# Designing a minibinder against mannose-6-phosphate isomerase

The target is mannose-6-phosphate isomerase from Cyanophyceae.

Target sequence: MTQSENNGQLEANDSSSHSGSRYWGNVEVIEEGESYRISRIEIKPRHGIKPQIHYHRNEHWVVVSGVAKVTCGDDEVLLGRNQSTYVPAATLHKVDNPGSIPLVILEIQNGEYLGEDDTERPYDLNLVKPGVENK

Starting binder: MSELLSFLTEEEQAEYERLLRTGDEEALERLARRVIRRAFSERKDESAAFGFYAMVVIYVENGGDLAALREYERRFEEEQ

Structure prediction before any mutation:
Amino acid sequence: MTQSENNGQLEANDSSSHSGSRYWGNVEVIEEGESYRISRIEIKPRHGIKPQIHYHRNEHWVVVSGVAKVTCGDDEVLLGRNQSTYVPAATLHKVDNPGSIPLVILEIQNGEYLGEDDTERPYDLNLVKPGVENK
Amino acid sequence: MSELLSFLTEEEQAEYERLLRTGDEEALERLARRVIRRAFSERKDESAAFGFYAMVVIYVENGGDLAALREYERRFEEEQ
């Protein structure tokens, strides 16, 4: 029910750690403790979140409505409502909404360190030529 | 009762069953948040507590859809 627009502009574009609007959808942080953060993530049709790696936290995703295309390590899977997946620390992961309705997922991040600087985005990291290294 | 819910205390399970019968969605969410806080504070059953929380969220977000809730419960058990 609460709409929060802290700032969604530059720093929060790909982050699920802060409530706010994104070009691809919306993030609402529901509950946060010392070692975990639970968020409701909405992803617009045909949009997705860029690939990421976290070294100090695990993530568990549950599809509440819609369909998710999840890439986790070398695996790619479609998840529908009520299906879930687990993302271990140090594992490249990506989620896309391939469908025509909003995708809603519930995410829990769990670990000893949940800071935003524990996010590595391989496709944004350096001067490596895009498309040659990212098949 | 499913194994998904075996980690709930007797009081939590009784409360869950009562709230589900009455369809009190806000109270169900409050219970599920309380359970997740307990699990993480005790560092015990965190994954199951999140599963329970997700089950309640699915129920609430789908307009009190008992079928969605039972489908999640079944799939959670199959994935264990």
């Amino acid at each position: 029910m609460t709409q929060s627009e802290n700032n969604g502009q530059l720093e929060a574009n790909d982050s699920s750690s802060h409530s706010g609007s994104r070009y691809w959808g919306n993030v609402e942080v529901i509950e946060e403790g010392e070692s975990y953060r639970i968020s409701r993530i909405e992803i617009k049709p045909r949009h997705g979140i860029k690939p990421q790696i976290h070294y100090h936290r695990n993530e568990h995703w549950v599809v509440v409505s819609g369909v998710a295309k999840v890439t986790c390590g070398d695996d790619e899977v479609l998840l529908g409502r009520n299906q879930s997946t687990y993302v271990p620390a140090a594992t490249l992961h990506k989620v896309d909404n391939p469908g025509s309705i909003p995708l809603v997922i519930l995410e829990i991040q769990n670990g000893e360190y949940l800071g935003e600087d524990d996010t590595e985005r391989p496709y944004d990291l350096n001067l490596v030529k895009p498309g040659v290294e990212n098949k | 009762m499913s194994e998904l819910l075996s980690f709930l205390t007797e009081e939590e399970q009784a409360e869950y069953e009562r709230l589900l019968r009455t369809g009190d969605e806000e109270a169900l969410e409050r219970l599920a948040r309380r359970v997740i806080r307990r699990a993480f504070s005790e560092r015990k059953d965190e994954s199951a507590a999140f599963g329970f929380y997700a089950m309640v969220v699915i129920y609430v977000e789908n307009g009190g859809d008992l079928a969605a809730l039972r489908e999640y419960e079944r799939r959670f058990e199959e994935e264990q």

All structures and binding outcomes here are computed, not measured.

## Variant 1: F50L

With F50L in binder helix 3, predicted binding is much weaker than for the starting baseline. Phe50 spans the target's strand residues Ile38, His60, Val62, Leu106, Glu107 and Ile108, whereas leucine reaches only Ile108. This broad patch probably needs the flat face of a ring.

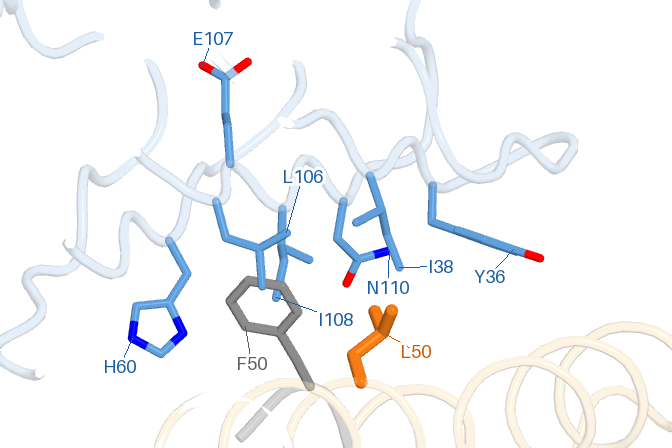
F50L, with the old side chain gray, the new one orange and target residues blue, including Ile38, His60 and Ile108. Dashes in these pictures mark polar contacts in a single prediction; the text counts only contacts that most of the models share.

## Variant 2: F40S

F40S, in helix 2, is expected to hurt. The binder's Phe40 lies against target Tyr36, Ile108 and Asn110; serine instead hydrogen-bonds to target Ser35, and binder Phe50 loses some packing. The polar bond appears a poor exchange for buried nonpolar surface.

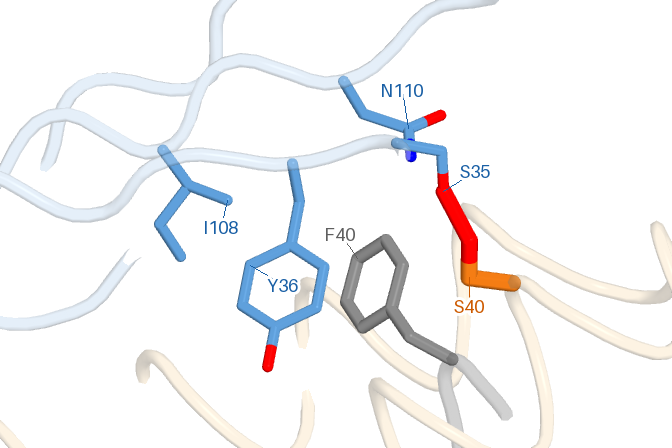
F40S beside target Ser35, Tyr36, Ile108 and Asn110.

## Variant 3: G51F and E61Y

Combining G51F and E61Y in helix 3 leaves predicted binding about the same, and neither is kept. Where glycine had no stable contact, Phe51 meets target His60, Val62 and Ser84. Tyr61 trades glutamate's salt bridge with target Arg40 for packing across target Val64, Ser65 and Val104. Helix 4 loses hydrogen bonds to target Asn82, so gains and losses may cancel.

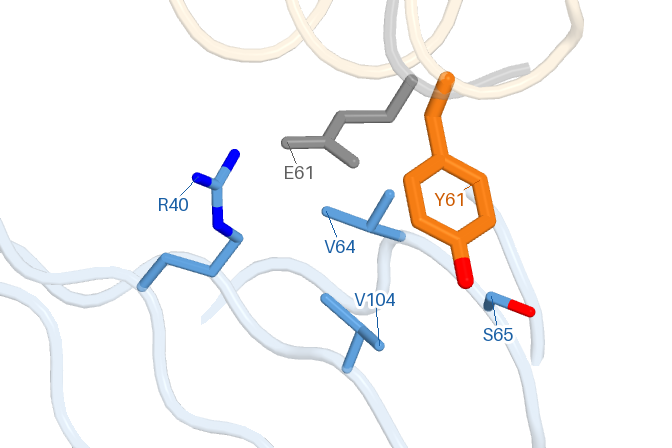
E61Y beside target Arg40, Val64, Ser65 and Val104.

## Variant 4: Y53F and E61Y

With Y53F and E61Y, the modelled interface improves, and this variant becomes the baseline. Without its hydroxyl, the binder's ring at 53 keeps target Ile38 and Leu106 and also reaches Ile30 and Glu31. Tyr61 again covers target Val64, Ser65 and Val104, while binder Arg33 gains a hydrogen bond to the backbone of target Ile30. Both rings plausibly suit these largely nonpolar patches, but this comparison cannot divide the credit.

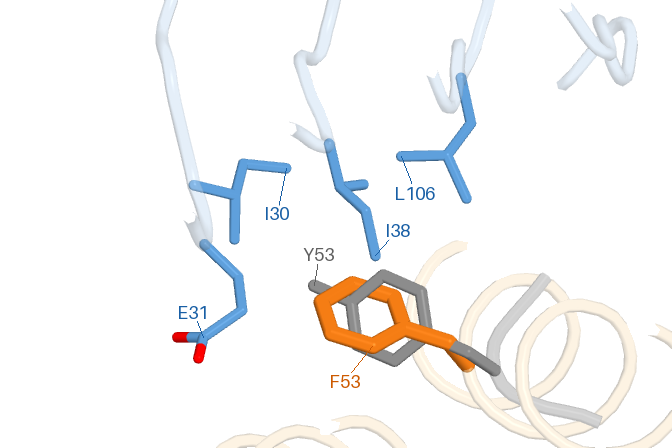
Y53F among target Ile30, Glu31, Ile38 and Leu106.

## Variant 5: F50L

Repeated on the new baseline, F50L is predicted to diminish binding sharply. Of the ring's target partners, leucine again retains only Ile108, and binder Phe40 loses touch with that residue. The substitutions at 53 and 61 evidently do not compensate.

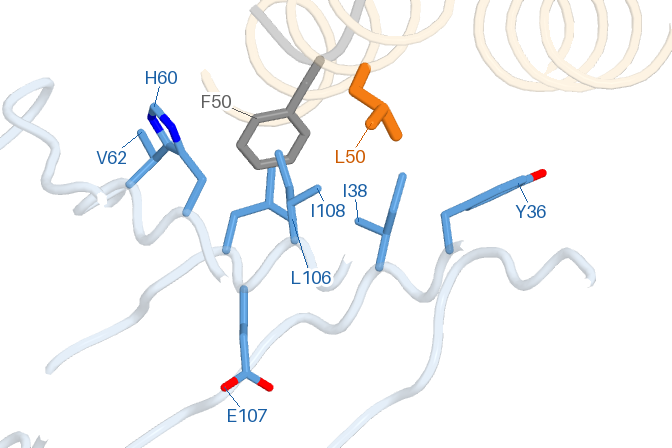
F50L near target Ile38, His60, Val62, Leu106 and Ile108.

## Variant 6: V57L

The modelled interface deteriorates greatly with V57L in helix 3. Both valine and leucine rest on target Leu106, and the mixed contact changes elsewhere do not explain so large a loss. Perhaps the longer side chain alters how the helix sits.

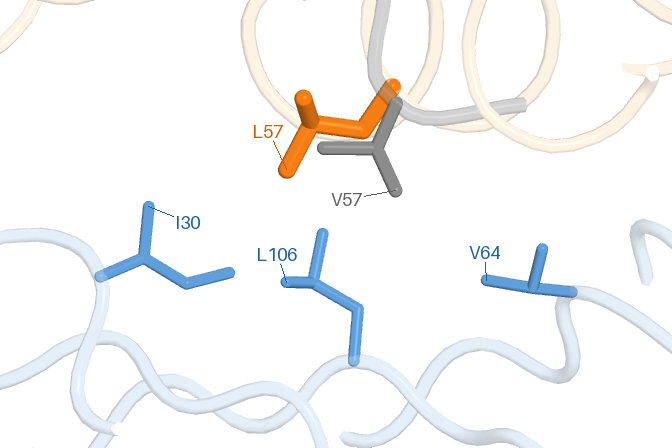
V57L beside target Ile30, Val64 and Leu106.

## Variant 7: A68L

Predicted binding is weaker with A68L in helix 4. Alanine grazes target Asn82, while leucine leans on Arg81 in a target loop. Binder Arg33 loses its hydrogen bond to target Ile30 and its salt bridge with target Glu31, suggesting that added bulk here shifts the binder.

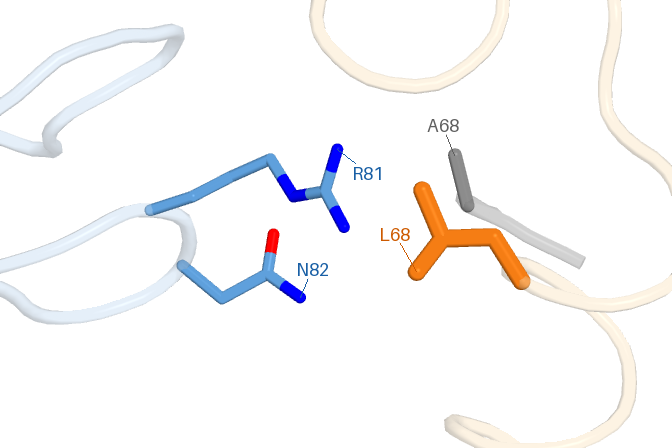
A68L next to target Arg81 and Asn82.

## Variant 8: F50L and A68L

Together, F50L and A68L are expected to hurt severely. Leu50 gives up most of the ring's patch and contacts target Tyr36, Ile108 and Asn110, while Leu68 meets target Asn82 more fully than alanine does. Each substitution is unfavorable alone, and pairing them brings no rescue.

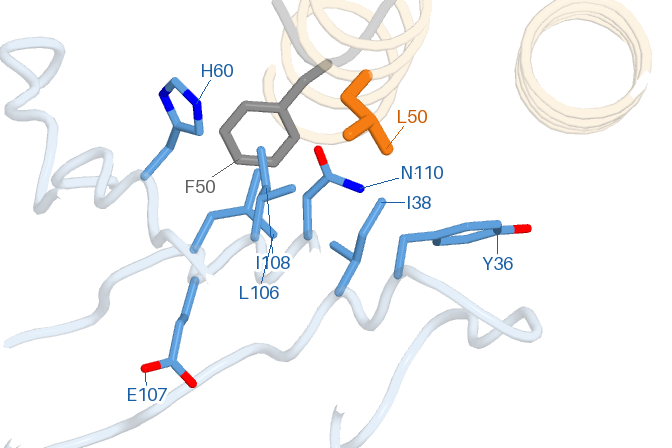
F50L near target Tyr36, Ile108 and Asn110.

## Variant 9: G51F

G51F is predicted to boost binding, and it joins Y53F and E61Y in the baseline. Glycine offers no side chain, whereas Phe51 covers target His60 and Val62 with no contacts lost elsewhere, probably filling unused space. This design differs from variant 3 only by Y53F, which suggests that removing that hydroxyl also matters.

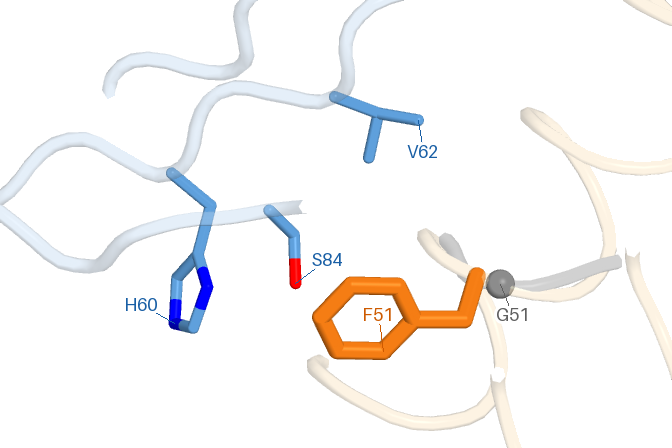
G51F beside target His60, Val62 and Ser84.

## Variant 10: F53N and R75L

With F53N and R75L, predicted binding is far weaker. Phe53 sits against target Ile30, Glu31 and Ile38, but the small, polar asparagine only brushes Ile38 and Leu106. In helix 4, Leu75 keeps arginine's contact with target Asn82 but loses Gln83. Either change could contribute.

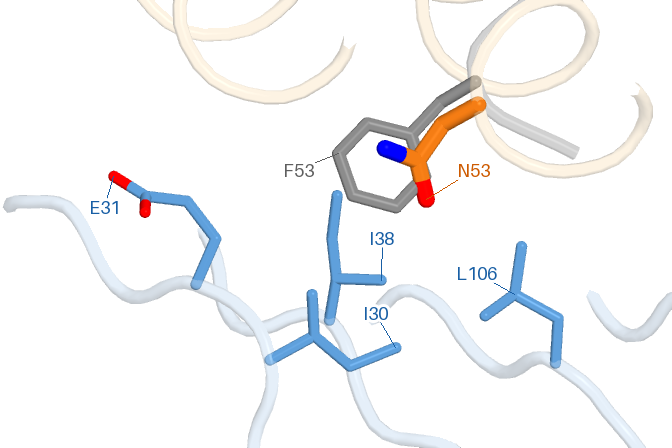
F53N among target Ile30, Glu31, Ile38 and Leu106.

## Variant 11: Y61E and Y72F

The modelled interface deteriorates when Y61E is paired with Y72F. Glu61 recovers the salt bridge with target Arg40 but abandons Val64, Ser65 and Val104. In helix 4, Phe72 keeps target Asn82 and adds Val62. Tyrosine's packing at 61 may be worth more than the charge pair, although neither substitution is isolated.

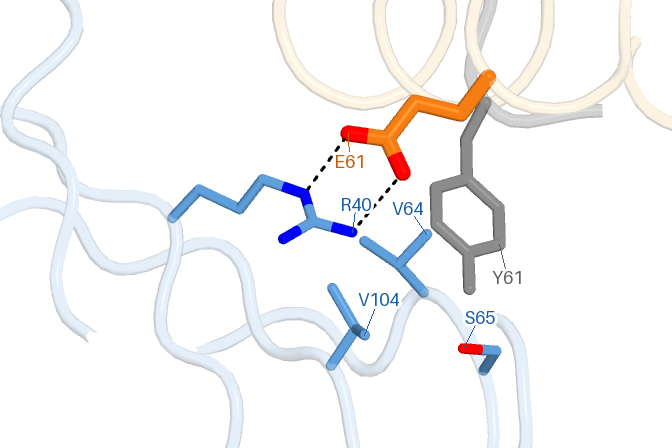
Y61E beside target Arg40, Val64, Ser65 and Val104.

## Variant 12: F53V

F53V is expected to hurt greatly. Valine retains target Ile38 but falls short of Ile30 and Glu31, and the binder's neighboring Phe50 and Phe51 also lose contacts. Hydrophobicity alone seems insufficient at 53 without the reach of a ring.

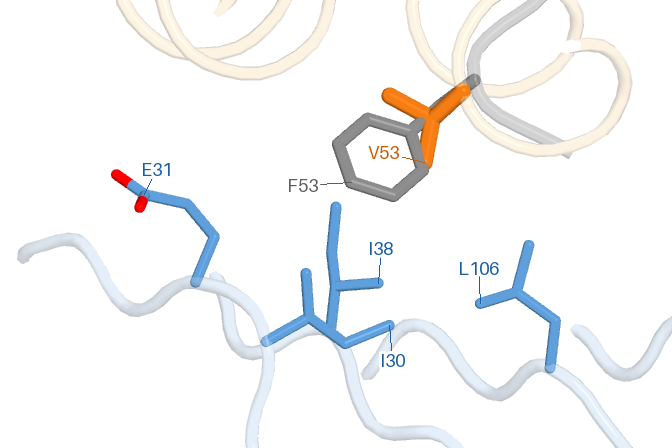
F53V among target Ile30, Glu31, Ile38 and Leu106.

## Variant 13: F40L and E71H

F40L with E71H is predicted to diminish binding drastically. In the baseline, Phe40 covers target Tyr36, Ile108 and Asn110, and binder Glu71 forms a salt bridge with target Arg81. The variant cannot be placed reliably on the target, so its contacts are unknown and neither substitution can be singled out.

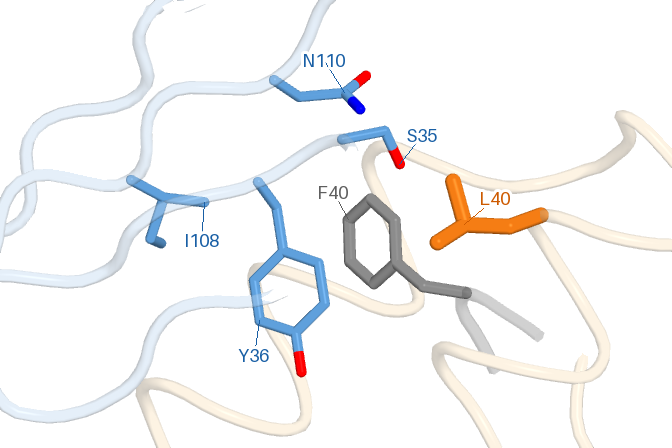
F40L with target Ser35, Tyr36, Ile108 and Asn110.

## Variant 14: Y61K

Predicted binding is much weaker with Y61K. Lysine keeps target Val64 but loses Ser65 and Val104. A flexible chain probably covers this patch less well than a ring, and its positive charge may be unwelcome near target Arg40.

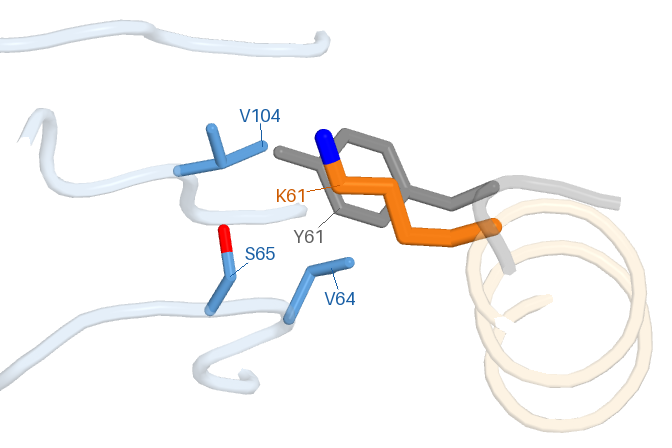
Y61K next to target Val64, Ser65 and Val104.

## Variant 15: I58F

With I58F in helix 3, the modelled interface deteriorates sharply. Isoleucine contacts target Val64, and phenylalanine extends to Arg81 and Asn82 as well. However, binder Glu71 loses its salt bridge with that arginine. The ring may crowd the site, so touching more residues need not mean fitting better.

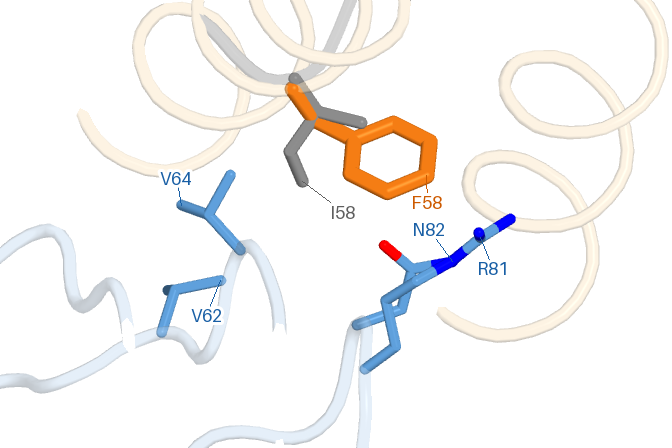
I58F beside target Val62, Val64, Arg81 and Asn82.

## Variant 16: F40A

F40A is expected to hurt badly. Alanine keeps target Tyr36 but loses Ile108 and Asn110, while binder Ile36 and Phe50 both part from target Ile38. As with serine, the result suggests that the ring at 40 both covers the target and supports neighboring contacts.

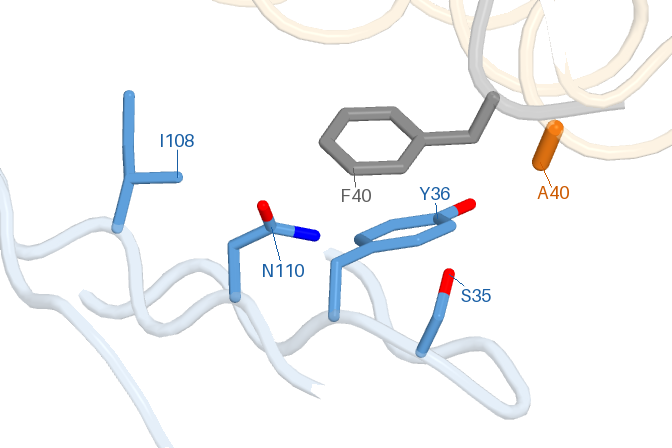
F40A beside target Ser35, Tyr36, Ile108 and Asn110.

## Variant 17: I36R

I36R, in helix 2, makes predicted binding far weaker. The binder's Ile36 nestles against target Glu31, Tyr36 and Ile38. No dependable bound arrangement emerges for the variant, so new contacts cannot explain the result; a long, charged side chain may simply fit this partly nonpolar site poorly.

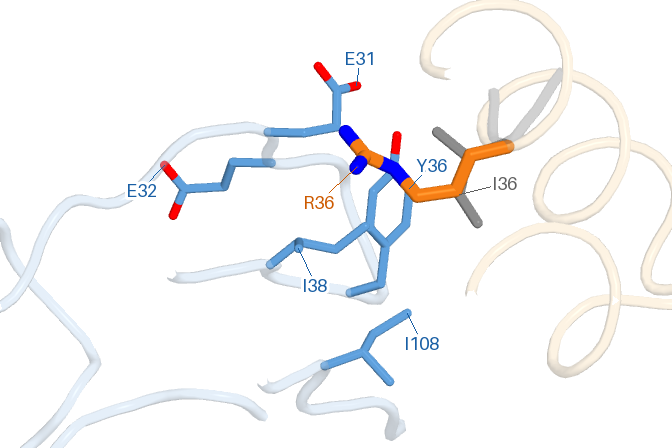
I36R laid onto the earlier design's pose, near target Glu31, Tyr36 and Ile38.

## What this target wants from a binder

The best design is variant 9, which carries G51F, Y53F and E61Y. Its interface is modelled with confidence, and its predicted binding is much stronger than that of the starting binder.

Final binder: MSELLSFLTEEEQAEYERLLRTGDEEALERLARRVIRRAFSERKDESAAFFFFAMVVIYVYNGGDLAALREYERRFEEEQ

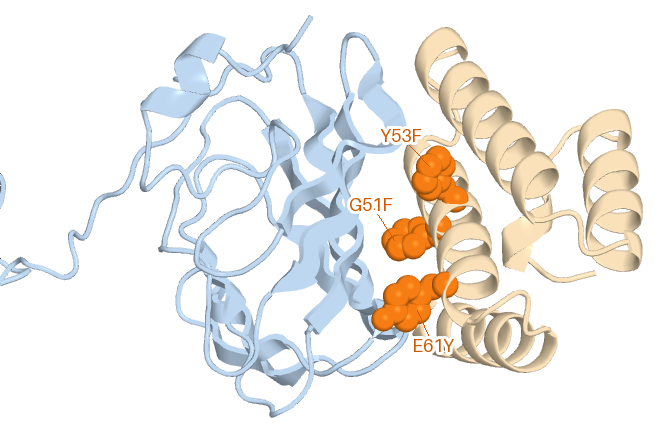
The final complex, with the target pale blue, the binder pale orange and the G51F, Y53F and E61Y side chains as orange spheres.

The predictions favor aromatic rings laid across the target's largely nonpolar strand surface. On the binder, Phe40 and Phe50 cover the region around target Ile108, Phe51 covers target His60 and Val62, Phe53 reaches target Ile30 and Ile38, and Tyr61 lies over target Val64 and Val104. Among these rings, the binder's aliphatic Ile36, Val57 and Ile58 are preferred to the larger replacements tried. Polar contacts border this core: binder Arg33 and Arg37 pair with target Glu31, binder Glu71 with target Arg81, and binder Glu79 with target Ser84.

The predictions disfavor shrinking the rings at binder positions 40, 50 and 53, placing a positive charge at 36 or 61, and adding bulk at 57, 58 or 68. They favor extra size where it covers open target surface and leaves existing contacts intact, as at position 51.